The starting design was a 63-residue minibinder that laid its second and third helices against a putative pre-16S rRNA nuclease from a Planctomycetota bacterium. All structures and binding outcomes described here came from computation, not experiment.

Target sequence: MSQQAPPSAPPPPPPGKVLAVDPGERRIGFAISDPERKFSFPLTQIERTTPERDAIRVIELVKEERVVLIVVGLPLLGRGEEGASADRARALGTWLAQVTGLPIVYCDESYSTRLAEKKLWAAGLSHAQRKARRDAVAAQGILETWIESGCPEGRPDSAGP

Starting binder sequence: MLTREEVIKEIEKLSEEFKKKYNPKKIKFLEKFMIRRAKNSDNPQEVFEDFLFFLLLMIIFKQ

Here is the predicted structure of the unmutated complex.
């Protein structure tokens, strides 16, 4: 028996922080939102190791930052088609859902890597400084795109058991 | 190398200066976020470097 929210319900809480993920081949980039999903910031990047060690790192990150939703970058071909990179992104999203128990949504990230490189070059960072931040800044670009699109699709199931 | 307490003080100082010229709601959240990270990090100096990087991006791309 489902119920409508009562008319006098208290104002809804903020939607909660979103973690964006840039699914690189050797590294995974992360960015974080504020709880109201207005701003995005690069957070960190990790080098891929074993799935077990990577899971530990991701679970700790999600818990520490109190993440409630994960956005995974979905690199599309120039015609909106999915290719091998998109397949890898979807496999990563499936794995993240299993590891964290959090809802996963996907976001077109066709421009996020180019914007990240532009930001890093414009900031005048050394090669080492750019490498250390590149994937986190790309993840920030994914999150910015998702926020600017109105935080689409993948509303968490707030009616859970 | 700055201590954790010195990092927090510098974040607060720079955030107050940046609020005068840049989006104060964004700076307020960034300040809060980075202070929490500095308090919880094994490497507060690295947190401070990230904070400076975020401010620099605001300078370059907010114009």
């Amino acid at each position: 028996m489902s119920q409508q929210a009562p008319p006098s319900a208290p104002p809804p809480p903020p939607p909660g922080k979103v973690l964006a993920v840039d699914p690189g081949e050797r590294r995974i980039g992360f960015a974080i939102s504020d709880p109201e999903r207005k701003f995005s910031f690069p957070l960190t990047q990790i080098e891929r190791t074993t799935p077990e060690r990577d899971a530990i790192r991701v679970i700790e990150l999600v818990k520490e930052e109190r993440v409630v939703l994960i956005v995974v970058g979905l690199p599309l071909l120039g015609r909106g088609e999915e290719g091998a990179s998109a397949d890898r992104a979807r496999a990563l999203g499936t794995w993240l859902a299993q590891v964290t128990g959090l809802p996963i949504v996907y976001c077109d990230e066709s421009y996020s890597t180019r914007l990240a490189e532009k930001k890093l070059w414009a900031a005048g960072l050394s090669h080492a400084q750019r490498k250390a931040r590149r994937d986190a800044v790309a993840a920030q670009g994914i999150l910015e795109t998702w926020i600017e699109s109105g935080c689409p699709e993948g509303r968490p199931d707030s009616a859970g058991p | 190398m700055l201590t954790r307490e010195e990092v927090i003080k510098e974040i607060e100082k720079l955030s107050e200066e940046f609020k005068k010229k840049y989006n104060p709601k964004k700076i307020k959240f960034l300040e809060k976020f980075m202070i929490r990270r500095a308090k919880n990090s094994d490497n507060p100096q690295e947190v401070f470097e990230d904070f400076l990087f975020f401010l620099l991006l605001m300078i370059i791309f907010k114009q």

The binder's second helix covered a surface of strands and loops. Its Lys26, Phe29 and Leu30 gathered around the target's Phe41, with Phe29 also reaching Ser33, Asp34 and Pro35. Further along, binder Phe33 and Arg37 met the target's Leu43, and binder Arg36 formed a salt bridge with the target's Glu65.

The third helix lay mainly against a helical part of the target. There the binder's Phe53, Leu56, Leu57, Ile60 and Phe61 covered a patch running from Lys119 to Leu125, while its Asp50 paired with the target's Arg133. Each variant was made from, and compared with, the best design so far, called the template. Mutations always refer to the binder.

The variant p.Leu57Trp was predicted to bind worse than the template. Leu57, in the third helix, had rested against the target's Lys119. Tryptophan kept that contact, extended to Leu120 and Val137, and made a hydrogen bond with Gln140. Its neighbors lost ground, however: Phe53 parted from the target's Val137, Leu56 from Ala123 and Ile60 from Ala122. The bulky indole probably made its own contacts at the expense of the fit of the surrounding helix.

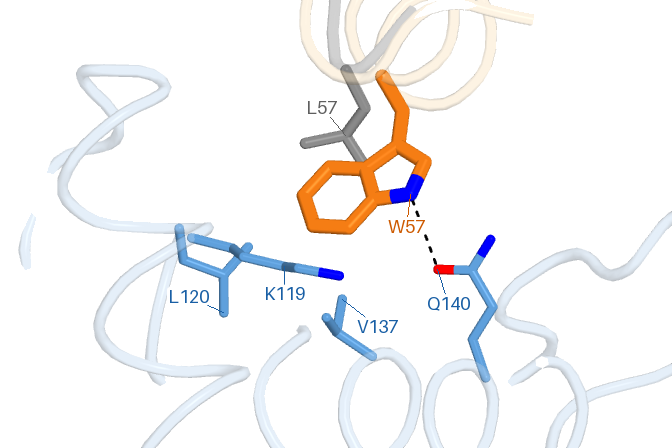
The p.Leu57Trp site beside target Lys119, Leu120, Val137 and Gln140, with the old side chain in gray, the new one in orange and target residues in blue. In every panel, a dashed line is a polar contact in that particular model; the discussion ignores those that don't recur across predictions.

With p.Phe61Val, predicted affinity was essentially unchanged. Near the end of the third helix, the phenyl ring had lain against the target's Lys119 and Ala122. The shorter valine only grazed Lys119, and binder Leu57 also lost its contact with that lysine. These peripheral contacts apparently contributed little, and the template kept Phe61.

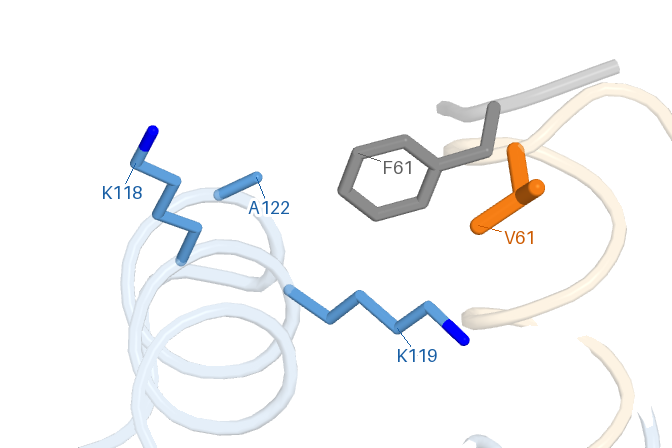
The p.Phe61Val mutation with target Lys118, Lys119 and Ala122.

The mutation p.Phe53Gln ranked lower than the template. Phe53 had occupied a hollow formed by the target's Leu120, Ala123, Leu125, Arg133 and Val137. The glutamine variant could not be placed reliably on the target, so its contacts were unknown. A polar amide would plausibly be a poor match for such a largely hydrocarbon lining.

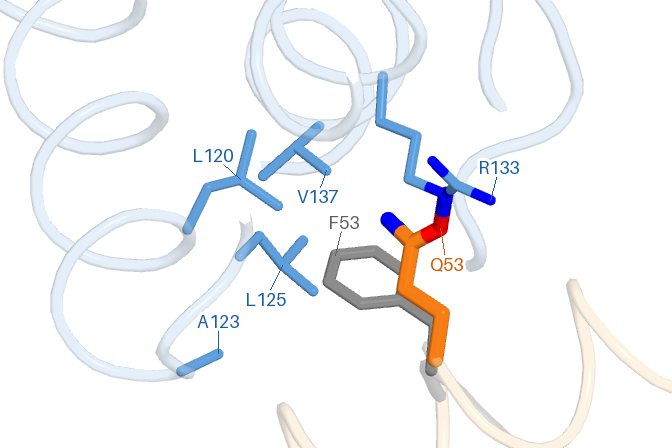
Position 53 in p.Phe53Gln, among target Leu120, Ala123, Leu125, Arg133 and Val137.

The double variant p.Phe53Tyr/p.Phe61Trp also scored below the template, and its modelled position was uncertain. It added a hydroxyl to the ring in the hollow by the target's Leu120 and Leu125, and enlarged the ring beside Lys119 and Ala122. A buried hydroxyl without a partner or an oversized indole could each have been costly, but their effects could not be separated.

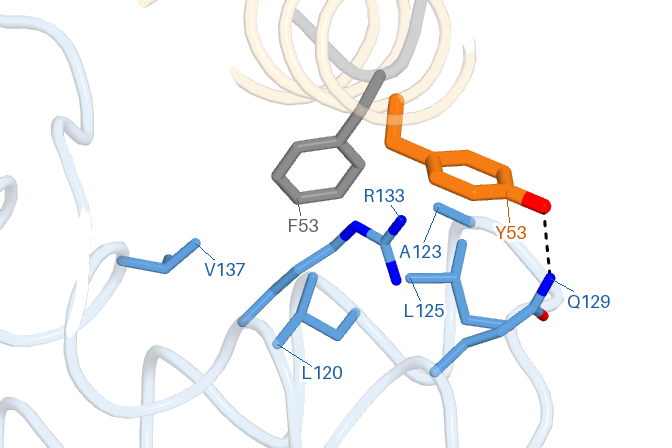
The p.Phe53Tyr mutation with target Leu120, Ala123, Leu125, Gln129, Arg133 and Val137.

In the second helix, p.Leu30Val left the ranking about where it was. Valine touched the target's Phe41 just as leucine had, although on the other helix Leu57 lost contact with the target's Lys119. Either aliphatic side chain seemed adequate against the aromatic ring, and Leu30 stayed.

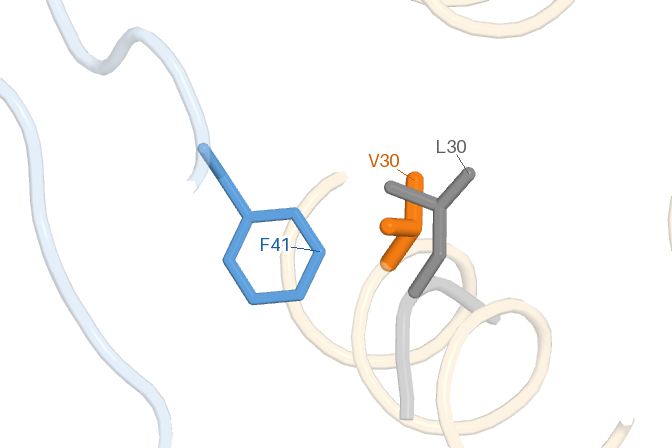
The p.Leu30Val mutation next to target Phe41.

Combining p.Arg36Tyr/p.Leu56Trp was predicted to impair binding. Arg36 had paired with the target's Glu65, despite lying close to the similarly charged Lys17, and Leu56 had sat against the target's Ala123. No dependable arrangement emerged for this variant. Tyrosine cannot form the salt bridge, and tryptophan may have been too large for a close approach to alanine, so either mutation could have been responsible.

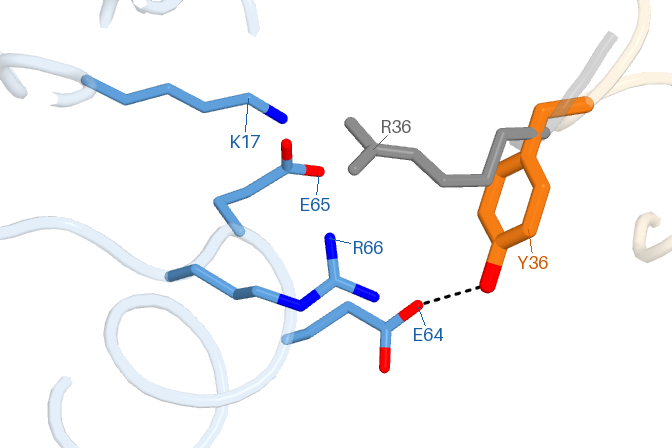
The p.Arg36Tyr mutation near target Lys17, Glu64, Glu65 and Arg66.

Predicted affinity fell with p.Phe53Asp. The ring's contacts with the hollow gave way to a complex too uncertain to interpret. Although the target's Arg133 offered a possible charge partner, a carboxylate is expensive to strip of water and would cover the nearby leucines poorly. Together with the glutamine result, this suggested that the site needed a nonpolar occupant.

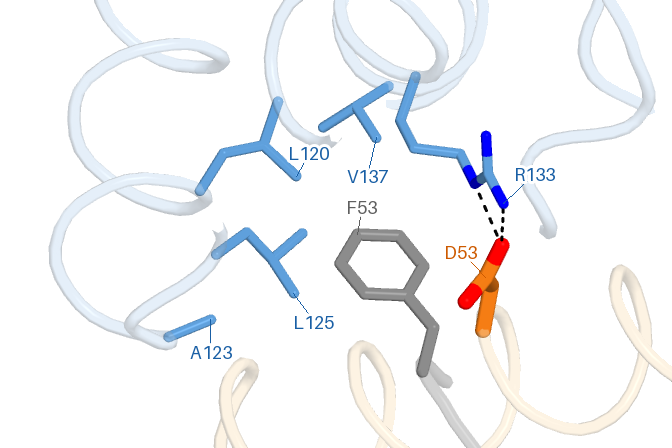
The p.Phe53Asp mutation and target Leu120, Ala123, Leu125, Arg133 and Val137.

The variant p.Arg37Asn scored level with the template. The long arginine side chain, in the second helix, had leaned on the target's Leu43, whereas asparagine made no persistent contact with the target. That contact therefore appeared dispensable, but removing it brought no benefit and Arg37 was retained.

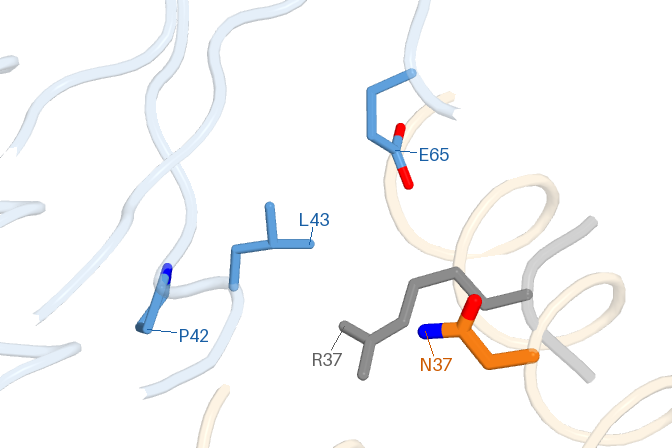
The p.Arg37Asn mutation near target Pro42, Leu43 and Glu65.

The mutation p.Phe33Leu was predicted to improve binding. From the second helix, Phe33 had pressed against the target's strand residues Ile32 and Leu43. Leucine only brushed these, along with Phe41 and Glu65, so the contacts alone did not explain the gain. One possibility is that a smaller, still hydrophobic side chain let the helix settle more comfortably. Leu33 became part of the template.

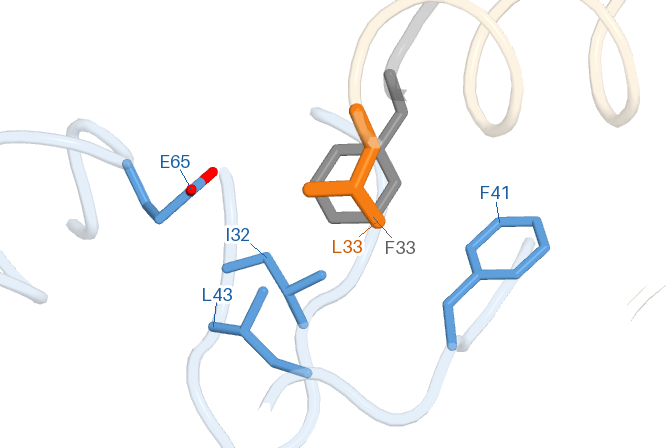
The p.Phe33Leu mutation with target Ile32, Phe41, Leu43 and Glu65.

On this new template, p.Ile60Leu made no appreciable difference to predicted affinity. Isoleucine, late in the third helix, had touched the target's Ala122, and leucine touched both Ala122 and Ala123. The two isomers apparently served this shallow alanine surface about equally well, and the mutation was not adopted.

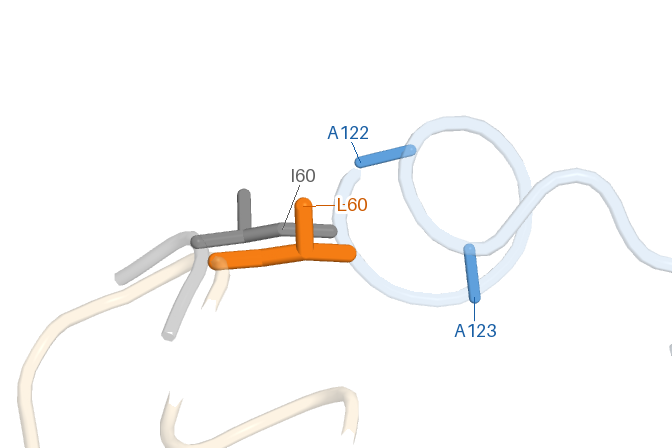
The p.Ile60Leu mutation beside target Ala122 and Ala123.

The variant p.Phe53Leu scored above the template. Leucine kept the contacts with the target's Leu120 and Leu125 but gave up those with Ala123, Arg133 and Val137, and binder Ile60 loosened its hold on Ala122. Once again the gain could not be read from the contacts. Unlike glutamine, aspartate and tyrosine, leucine is wholly nonpolar, and it may have fitted between the target's leucines more easily than a rigid ring. Leu53 was carried forward alongside Leu33.

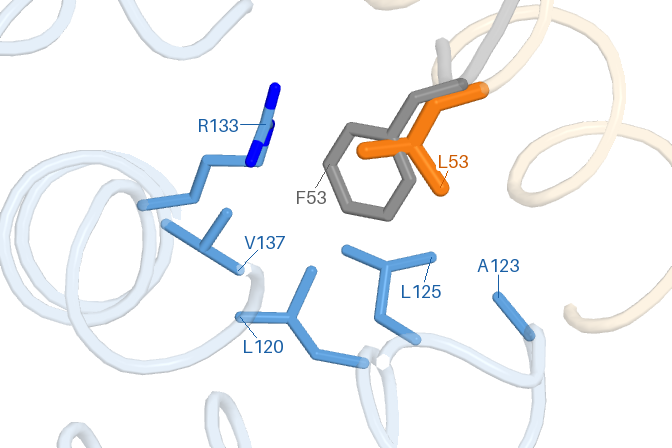
The p.Phe53Leu mutation among target Leu120, Ala123, Leu125, Arg133 and Val137.

With p.Arg36Ile/p.Met58Leu, predicted affinity fell sharply. Isoleucine at position 36 lost the salt bridge to the target's Glu65 and made only glancing contact with Glu64. In the third helix, Met58 had been reaching the target's Phe41 in this template, and leucine did not hold that contact. Both losses may have mattered. Each variant lacking Arg36 had ranked lower, which hinted that the salt bridge outweighed any repulsion from the target's Lys17, though each also carried a second mutation.

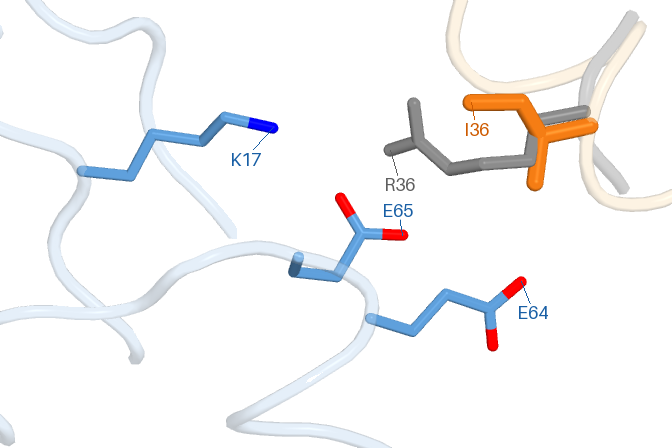
The p.Arg36Ile mutation near target Lys17, Glu64 and Glu65.

The single mutation p.Met58Ile ranked lower than the template. Isoleucine still met the target's Phe41, as methionine had, so no lost contact accounted for the decline. Methionine's long, flexible, unbranched chain may have followed the ring better than a branched one, a reading that would also fit leucine's failure to stay in contact. Met58 remained.

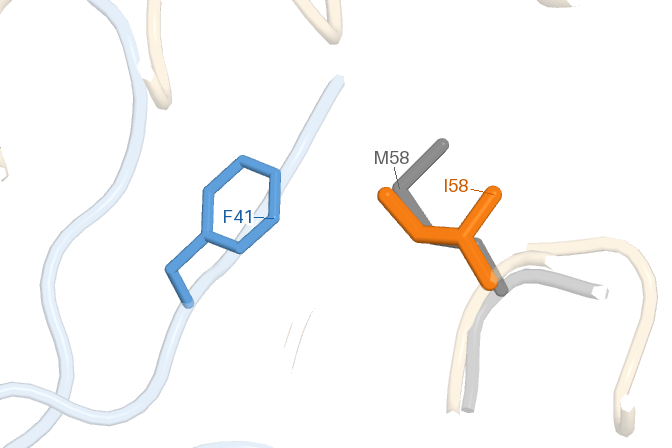
The p.Met58Ile mutation next to target Phe41.

The pair p.Lys26Gly/p.Asp50Val was predicted to bind far worse, and its placement on the target was unreliable. Lys26 had lain along the target's Phe39 and Phe41, where the methylene groups of a lysine can cover aromatic surface. Glycine offers no side chain and tends to destabilize helices, while valine cannot replace the salt bridge from Asp50 to the target's Arg133. With an interaction removed from each helix, the decline could not be assigned to either.

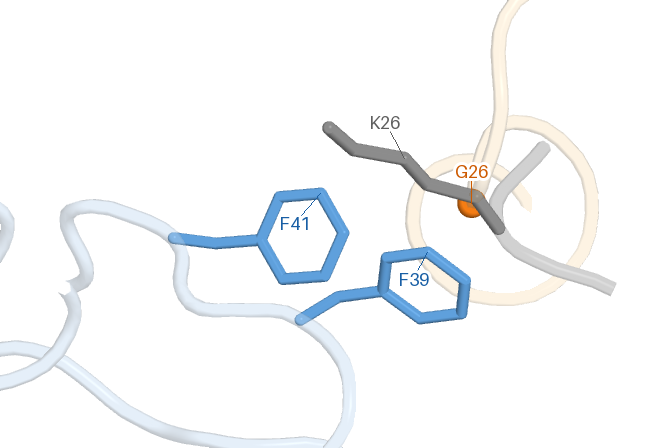
The p.Lys26Gly mutation beside target Phe39 and Phe41.

Predicted affinity rose with p.Phe54Ile/p.Ile60Leu. Phe54, in the third helix, had contacted the target's Phe41 and Pro42, and isoleucine kept only Pro42. At position 60, a faint touch on the target's Ala122 became a firmer contact with Ala123, and binder Leu53 newly reached the target's Arg133. These shifts suggested that the helix had seated itself a little differently. Leu60 alone had been neutral, but in a template that still held Phe53, so the gain could not be credited to Ile54 alone. Both mutations entered the template.

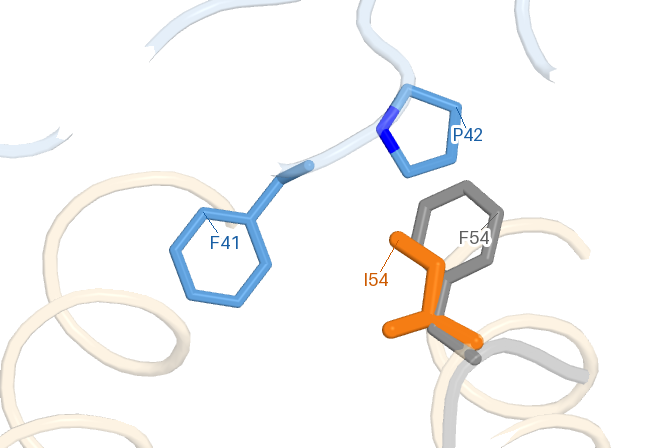
The p.Phe54Ile mutation with target Phe41 and Pro42.

The variant p.Lys26Arg/p.Ile54Asn scored below the template. Arginine preserved the contacts with the target's Phe39 and Phe41 and added a hydrogen bond to the backbone of Ser40. Asparagine stayed against the target's Pro42, and binder Leu33 gained contact with Phe41. The interface thus looked richer despite ranking lower. A polar amide against the nonpolar proline ring was a plausible cost, although arginine could not be excluded as the cause. Neither mutation was kept.

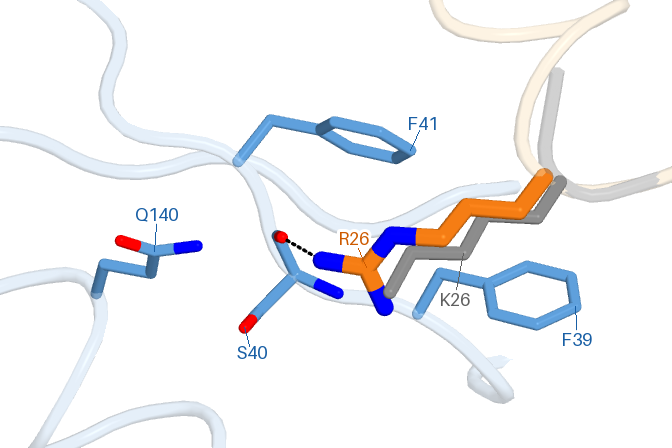
The p.Lys26Arg mutation with target Phe39, Ser40, Phe41 and Gln140.

The best design overall was therefore p.Phe33Leu/p.Phe53Leu/p.Phe54Ile/p.Ile60Leu. It was predicted to bind far better than the starting design, and its interface was modelled with confidence.

Final binder sequence: MLTREEVIKEIEKLSEEFKKKYNPKKIKFLEKLMIRRAKNSDNPQEVFEDFLLILLLMILFKQ

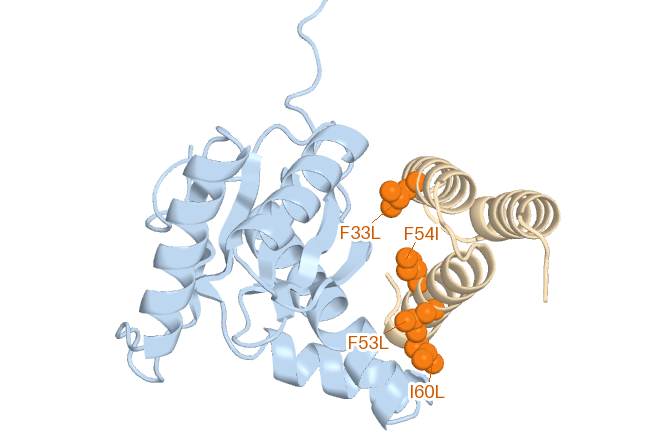
The whole final complex, with the target in pale blue, the binder in pale orange and the side chains that differ from the start as orange spheres.

On this target, the predictions favored hydrophobic side chains of moderate size on both binding helices. Position 53 was the most thoroughly tested, and it preferred leucine against the target's Leu120 and Leu125. Leucine was also favored over phenylalanine at position 33, by the target's Ile32. Isoleucine at 54, against Pro42, and leucine at 60, against Ala123, were favored as a pair. Leucine at 57 suited the target's Lys119 better than tryptophan did, and methionine at 58 ranked above isoleucine. Binder Lys26, Phe29 and Leu30 covered the target's Phe41 throughout the final model's second-helix interface, though Phe29 was never varied.

The predictions also supported keeping Arg36 opposite the target's Glu65 and Asp50 opposite its Arg133, with the caution that neither was changed alone. Positions 30, 37 and 61 tolerated the smaller residues tried. The changes to avoid were polar or charged groups at 53, tryptophan along the third helix and, less certainly, asparagine at 54 or glycine at 26. Additional contacts were an unreliable guide: every variant that improved predicted binding had replaced a phenylalanine with a smaller aliphatic side chain.